# Changing a minibinder against a Dothideomycetes AA1-like domain protein

The site on this target, an AA1-like domain-containing protein from Dothideomycetes fungi, places exposed nonpolar side chains beside a surface rich in arginine. Burying nonpolar groups is generally favorable, whereas stripping water from a charge is costly unless a partner compensates. A helical binder of 74 residues has to deal with both at once.

Target sequence: MLFTTLLFATLALASPTRPFSPRQTTSDTVFKVTNFSAFMANPNVEGAQSNMTFHVVDSRPKLYAEVDCVVPNTYFNLYAISALFEYCGDRSLDFMYRYTEGELTVRRGWKVDDQNYFRGSGSQGTYWKEDGPEANVTTFPDGKLYTRKSEWLFPVTRLTSSSPPRPA

Starting binder: QEEIDLYAIYRALKGKLTKNQRRNFQNMIRYIAEKYGDFNPDGFDDEDFDDEDFDEEEKESYEIAYEPLKKQVQ

Here is the predicted structure of the unmutated complex.
């Protein structure tokens, strides 16, 4: 999957211009999550369904994009169905998320130049608690609602060279 | 001792999954089967099967997802 056949990005790399730009490095790239809400259904309540939504922004000027990430009502446990990376919104933006017990990961791919495609991800631990000042959990008979009260910042800490998304 | 057949699980659930979820589920099954046993391409009913290699983060996701999904379907 990381096999870029492009092993010969060759000498033509004529990247004479020092590409030191304030290029988005991992330390400079931060995804912003807002309006996070996840409802985890109580498995002991017949018919209860789980769901999740949040909004993601990448505000880098040349790569600006924003999407909603949505898990519509489902009988699947969120930690099961969301543990696989899933696309948010327009697939061509290559925003994805993974949600597991204790962790949310946001990932995005982007083209750096004609020969280089990167995927970067940031992760945050959740730390939910009743009446939490930021990460809050509310318990209902049919499940638990997890919310964040403010912007949730996801600094990109993992960056890999990759290939563009497969064409449709 | 009878282990749950992941291919049978996929066939039972695919009608409830989106196209992307089906692709992801098939990829997880392929990764798990190749790593821990025999991969059987005939286990999939459709032609959406994908041969591409997985990056490290995808492999991690498949390993993380395997047990919860197995538990979800018994």
């Amino acid at each position: 999957m990381l096999f870029t056949t492009l092993l010969f990005a060759t000498l033509a790399l004529a990247s004479p211009t020092r590409p030191f730009s304030p290029r988005q490095t991992t330390s400079d790239t931060v995804f912003k999550v807002t309006n996070f809400s996840a409802f985890m259904a109580n498995p002991n309540v017949e018919g209860a369904q789980s769901n999740m939504t949040f909004h993601v922004v990448d505000s880098r000027p040349k790569l600006y994009a924003e999407v909603d990430c949505v898990v519509p009502n489902t009988y699947f446990n969120l930690y099961a169905i969301s543990a696989l990376f899933e696309y948010c919104g327009d697939r061509s933006l290559d925003f994805m998320y993974r949600y597991t017990e204790g962790e949310l990961t946001v990932r995005r791919g982007w083209k750096v130049d004609d020969q280089n495609y990167f995927r970067g991800s940031g992760s945050q631990g959740t730390y939910w608690k009743e009446d939490g000042p930021e990460a809050n959990v509310t318990t209902f008979p049919d499940g638990k609602l997890y919310t964040r009260k403010s912007e949730w910042l996801f600094p990109v800490t993992r960056l890999t060279s990759s290939s563009p998304p497969r064409p449709a | 001792q009878e282990e749950i057949d992941l291919y049978a699980i996929y066939r039972a659930l695919k009608g409830k999954l989106t196209k992307n979820q089906r692709r992801n589920f098939q990829n997880m099954i392929r990764y798990i089967a190749e790593k821990y046993g025999d991969f059987n391409p005939d286990g999939f009913d459709d032609e959406d099967f994908d041969d591409e290699d997985f990056d490290e983060e995808e492999k991690e996701s498949y390993e993380i997802a395997y047990e919860p999904l197995k538990k979800q379907v018994q």

All structures and binding effects described here are predicted by computation, and none is measured in a laboratory. Each mutant is compared with the parent, meaning the best design up to that point. Residues belong to the binder unless identified as the target's.

## L17→W, E60→T and S61→V

Together, L17→W, E60→T and S61→V are predicted to be strongly deleterious. In the parent, loop residue L17 rests against target F76. On helix 3, E60 forms a salt bridge with target R158, while S61 touches target F85 and hydrogen-bonds to target R98. Threonine lacks the charge and valine the hydroxyl, which may explain the loss, but the mutant cannot be placed reliably on the target.

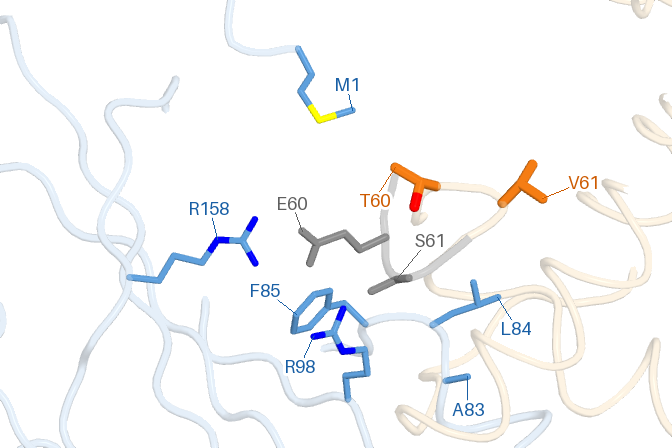
S61→V and E60→T overlaid on the parent's pose near target F85, R98 and R158, with old side chains gray, new ones orange and target residues blue. In every panel, a dashed line is a polar contact in that particular model; the text follows the consensus of the predictions, so the two can differ.

## L17→Y, D55→I and P68→V

With L17→Y, D55→I and P68→V, predicted binding is much weaker. Isoleucine cannot keep the salt bridge from loop residue D55 to target R107, and the other changes alter side chains that meet target F76 and A80. No dependable pose emerges to show which matters most, and the starting design remains the parent.

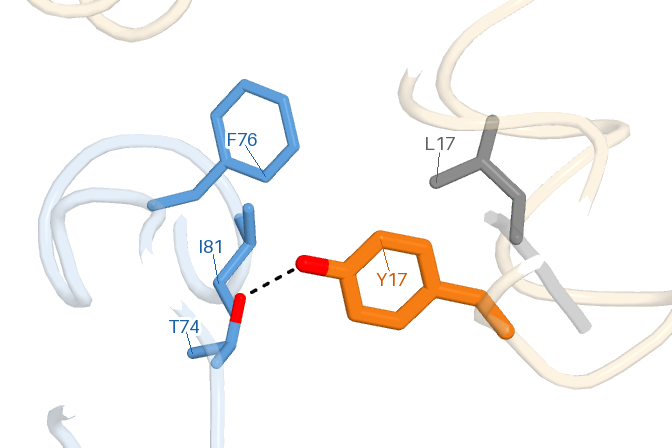
L17→Y with target T74, F76 and I81.

## Q72→M

The single change Q72→M is predicted to be strongly beneficial. Near the end of helix 3, Q72 lies against target F76 and hydrogen-bonds to the backbone of target N77. Methionine makes no lasting contact, and the binder shifts. L17 and F25 now meet target I81, and Q21 hydrogen-bonds to target T74, while L13, N20 and A65 lose contacts with target F76, R91 and A83, respectively.

The gain seems indirect: removing a polar attachment may let the binder settle into a better position. This mutant becomes the parent.

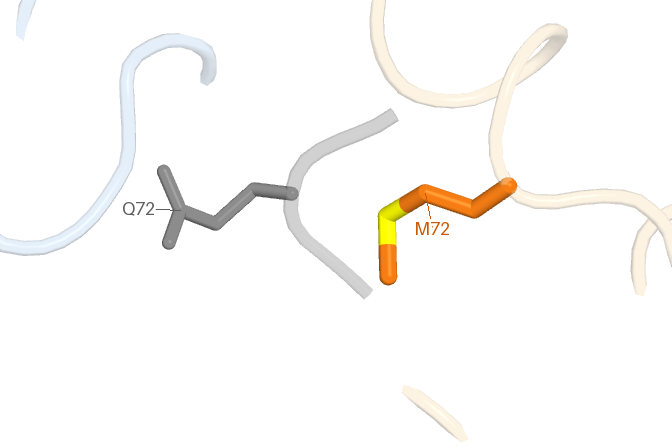
Q72→M with the old binder overlaid on the new pose and no target residue near enough to draw.

## E52→R, E57→L and I64→Q

A mutant carrying E52→R, E57→L and I64→Q is far less likely to bind, by the model. Loop residue E52 touches target R166, whereas arginine here brings positive charge close to target R91 and R119. On helix 3, leucine at 57 still reaches target R107 and R158 but gives up the glutamate's salt bridge to R107 and hydrogen bond to target S121. Glutamine at 64 leaves target Y79 and A83 and only grazes target R98. Each change could contribute, and none is kept.

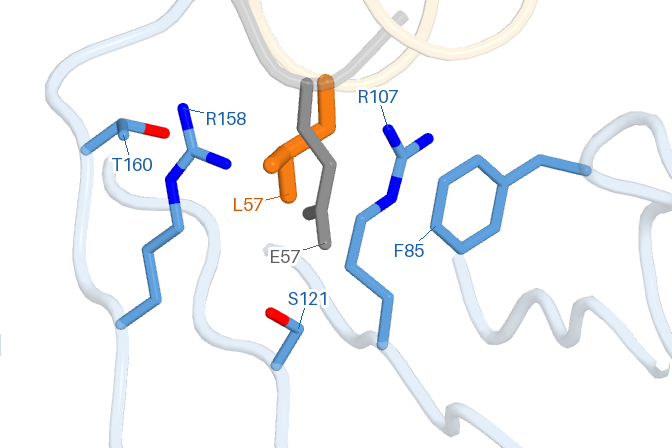
E57→L among target F85, R107, S121, R158 and T160.

## E57→K, E60→I and A65→P

Predicted binding is far weaker after E57→K, E60→I and A65→P. The parent's glutamates pair with target R107 and R158, and A65 fits against target A80 and L84. The mutant has no trustworthy pose, so the explanation rests on chemistry: one charge is reversed, another is removed, and proline probably distorts helix 3.

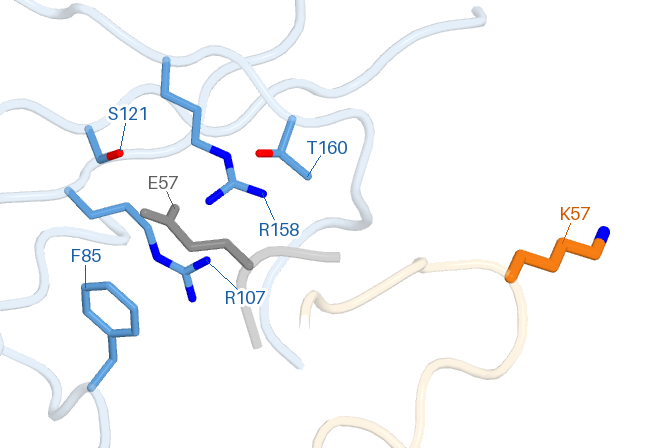
E57→K overlaid on the parent's pose beside target F85, R107, S121 and R158.

## F25→N

On its own, F25→N is predicted to be highly deleterious. The ring of F25, on helix 2, sits against target I81. With a small polar amide in its place, the model finds no convincing bound arrangement. The ring probably supports this nonpolar contact, and it may also stabilize the binder's own fold.

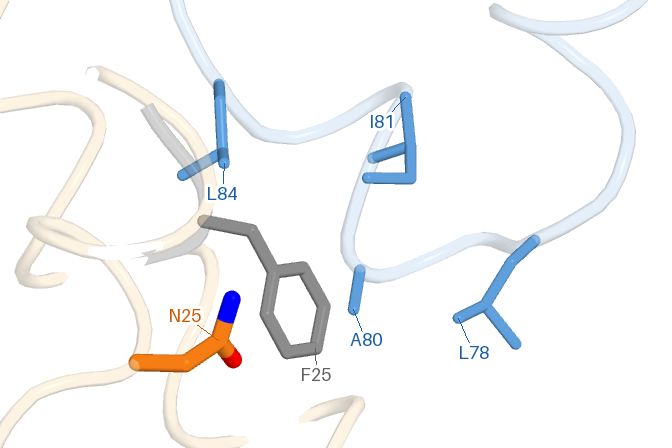
F25→N overlaid on the parent's pose with target L78, A80, I81 and L84.

## E57→H

E57→H makes the design much less likely to bind, by the model. Glutamate here lies against target F85 and R158, pairs with target R107 and hydrogen-bonds to target S121. Histidine is bulkier and mostly uncharged, and the mutant's placement is uncertain. This isolated change suggests that the carboxylate matters, in line with the earlier leucine and lysine mutants.

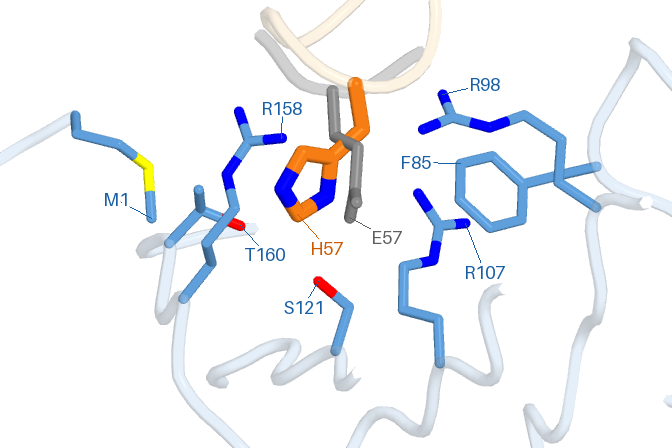
E57→H with target F85, R98, R107, S121 and R158.

## N24→H

For N24→H, predicted binding is weaker. From helix 2, N24 touches target L84 and hydrogen-bonds to target E86 and the backbone of target F85. Histidine keeps the backbone bond and leans on target E86 and Y87, but loses the L84 contact and the E86 hydrogen bond. The compact amide appears to fit this spot better.

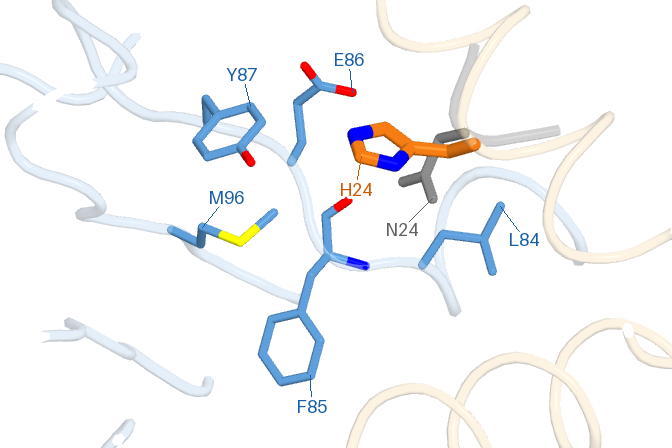
N24→H beside target L84, F85, E86 and Y87.

## F25→Y, D50→S and L69→G

The combination of F25→Y, D50→S and L69→G is predicted to be severely deleterious. Tyrosine adds a hydroxyl to the ring that meets target I81, and serine removes the loop charge paired with target R166. Glycine deletes the side chain touching target A80 and may loosen helix 3. Without a reliable pose or separate changes, these possible causes cannot be told apart.

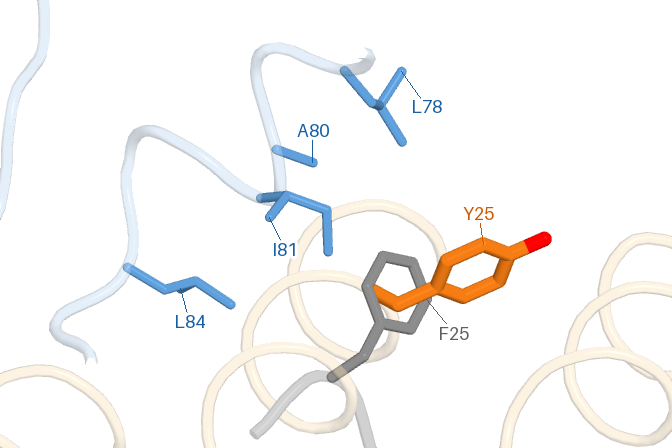
F25→Y overlaid on the parent's pose near target L78, A80, I81 and L84.

## R23→K, E60→K and I64→D

By the model, binding is far less likely with R23→K, E60→K and I64→D. Lysine at 23 preserves a positive charge that, in the parent, sits near target R91. The other changes reverse the charge facing target R158 and put an acid where isoleucine meets target Y79 and A83. Repulsion and the cost of burying a charge are plausible causes, although the mutant's pose is unresolved.

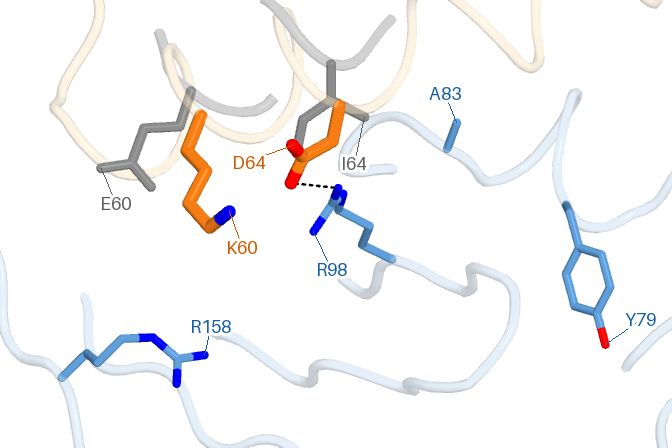
I64→D and E60→K with target Y79, A83, R98 and R158.

## D51→P, P68→F and V73→F

With D51→P, P68→F and V73→F, predicted binding is stronger. On helix 3, P68 touches target Y79, whereas phenylalanine covers target A80 and A83. Loop position 51 goes from no stable contact to brushing target R166, and position 73 has no regular target partner before or after.

A large ring over small alanines is an appealing explanation, as is removing proline from a helix, but no mutant isolates P68→F. All three changes join Q72→M in the new parent.

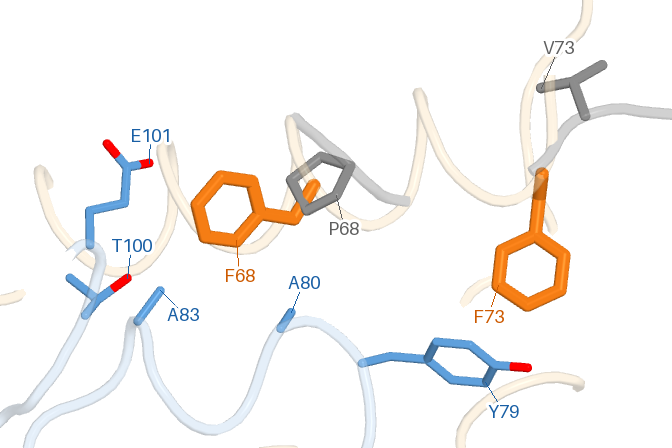
P68→F and V73→F with target Y79, A80, A83, T100 and E101.

## K16→L, N20→D and A33→L

The set K16→L, N20→D and A33→L is predicted to be about neutral. On helix 2, aspartate at 20 turns a glancing contact with target R91 into a salt bridge. Position 16 still only skims target T74, and 33 stays out of the interface. Elsewhere, F68 gains contact with target E101 and R23 loses contact with target R91. A new salt bridge need not bring a net gain, and the parent stays.

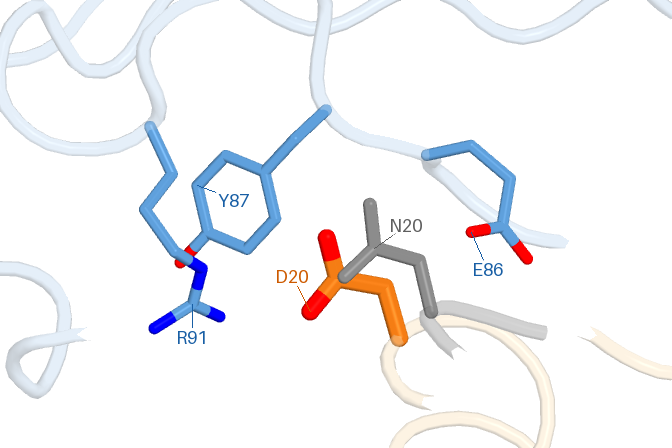
N20→D with target E86, Y87 and R91.

## N24→D, E57→D and M72→Q

Combining N24→D, E57→D and M72→Q is predicted to be deleterious. Aspartate at 24 loses the amide's hydrogen bonds and sets a negative charge beside target E86. The shorter acid at 57 trades bonds to target R107 and S121 for bonds to target R158 and T160. Glutamine at 72 gives up the contact that methionine makes with target Y79 in this parent. Repulsion at 24 is a reasonable suspect, though it is not isolated.

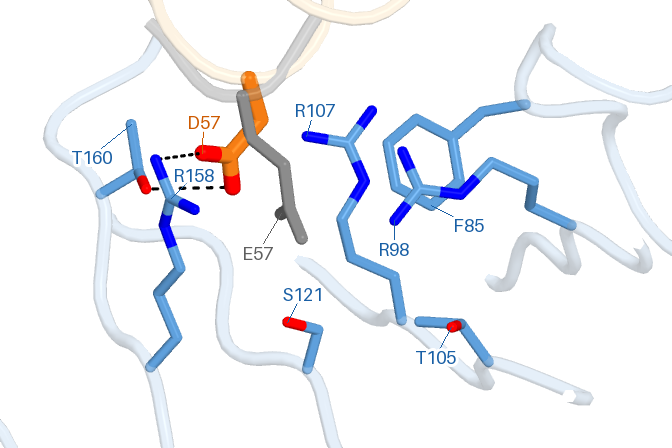
E57→D among target F85, R107, S121, R158 and T160.

## D50→F

The D50→F mutant is less likely to bind, by the model. Neither the aspartate in this parent nor the phenylalanine holds a contact with the target, yet the binder moves. L13, K16 and L17 settle against target F76, while L17 leaves target I81 and Q21 loses its hydrogen bond to target T74. This partly resembles the starting pose, but local contacts do not explain the shift.

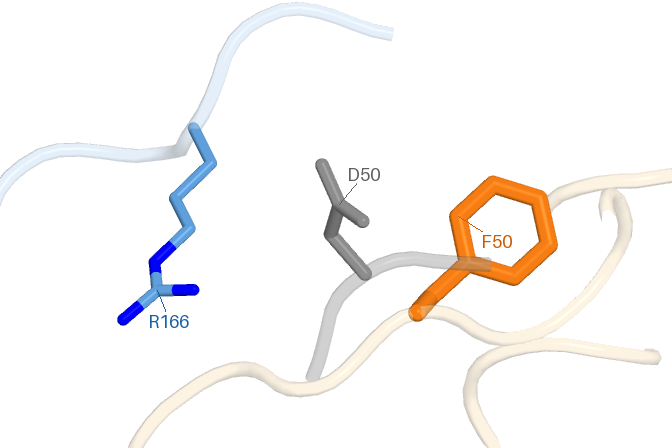
D50→F with target R166.

## E52→R

Predicted binding is weaker with E52→R alone. The parent's glutamate forms a salt bridge with target R91 and lies against target R166, and arginine keeps neither interaction. A positive side chain probably suits this basic region poorly, as the earlier mutant containing E52→R also suggests.

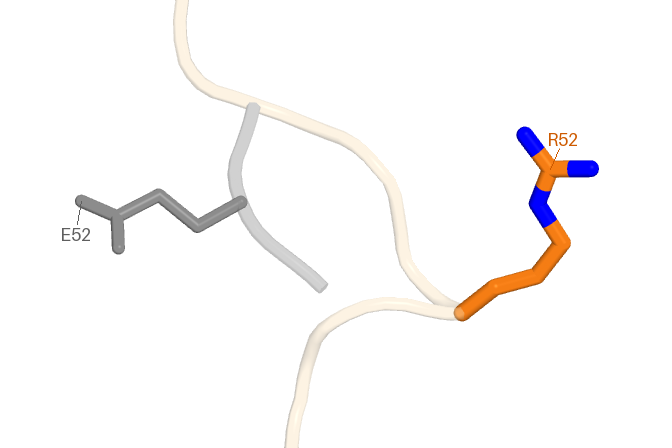
E52→R with the old binder overlaid on the new pose and no target residue within drawing range.

## E57→D

By itself, E57→D is predicted to be roughly neutral. Aspartate gives up target F85, R107 and S121, instead pairing with target R158 and hydrogen-bonding to target T160. Other contacts rearrange: E60 loses its salt bridge to target R158, D50 gains one to target R91, and E52 leaves target R166 and hydrogen-bonds to target Y87.

Charge seems to matter more than length at 57, which points toward N24→D or M72→Q as the trouble in their shared mutant. The parent keeps glutamate.

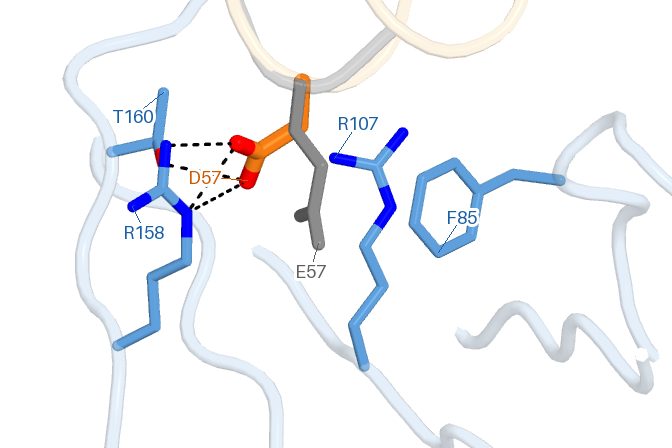
E57→D with the old binder overlaid on the new pose, near target F85, R107, R158 and T160.

## N20→D, P41→E and M72→Q

Together, N20→D, P41→E and M72→Q give weaker predicted binding. D20 again pairs with target R91, and loop position 41 makes no lasting target contact in either form. Position 72 loses target Y79, F25 loses target I81, and R23 loses target R91. Reduced nonpolar contact may be responsible. Both mutants containing M72→Q fare worse, consistent with the earlier benefit of methionine, although P41→E could also contribute.

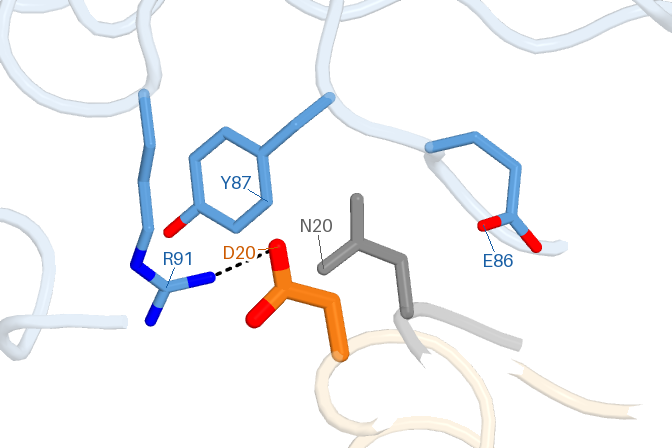
N20→D beside target E86, Y87 and R91.

## What the target asks of a binder

The best design carries D51→P, P68→F, Q72→M and V73→F. Its predicted binding is much stronger than that of the starting design, and its interface is modelled with confidence.

Final binder: QEEIDLYAIYRALKGKLTKNQRRNFQNMIRYIAEKYGDFNPDGFDDEDFDPEDFDEEEKESYEIAYEFLKKMFQ

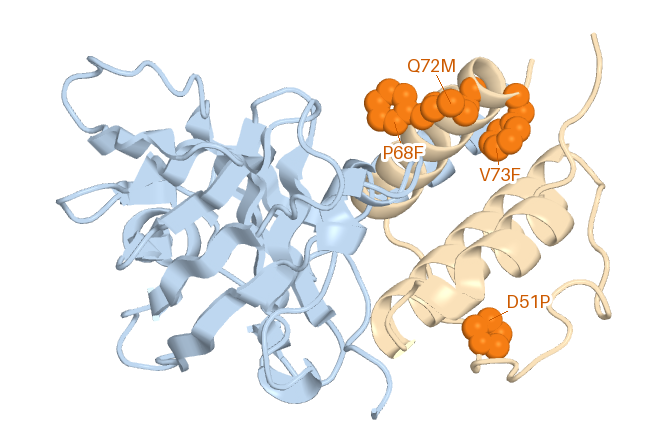
The final complex, with the target pale blue, the binder pale orange and side chains that differ from the start as orange spheres.

The predictions favor nonpolar cover for the target's stretch from Y79 to L84. Binder L17 and F25 meet target I81, while Y62, I64, A65, F68, L69 and M72 line up along target Y79, A80, A83 and L84. Single changes support phenylalanine over asparagine at 25 and methionine over glutamine at 72, the latter apparently through its effect on the pose.

They also favor acids opposite the arginines: E52 for target R91, D55 and E58 for target R107 and R119, E57 for target R107, and E60 for target R158. Position 57 tolerates either acid. Small neutral side chains supply hydrogen bonds, with N24 reaching target F85 and E86, and S61 reaching target A83 and R98. Several of these assignments rest only on modelled contacts or combined changes.

The predictions argue against removing or reversing those negative charges, replacing the amide at 24, and putting polar groups on the nonpolar face. Even a loop position with no target contact deserves care, since phenylalanine at 50 shifts the pose and weakens predicted binding.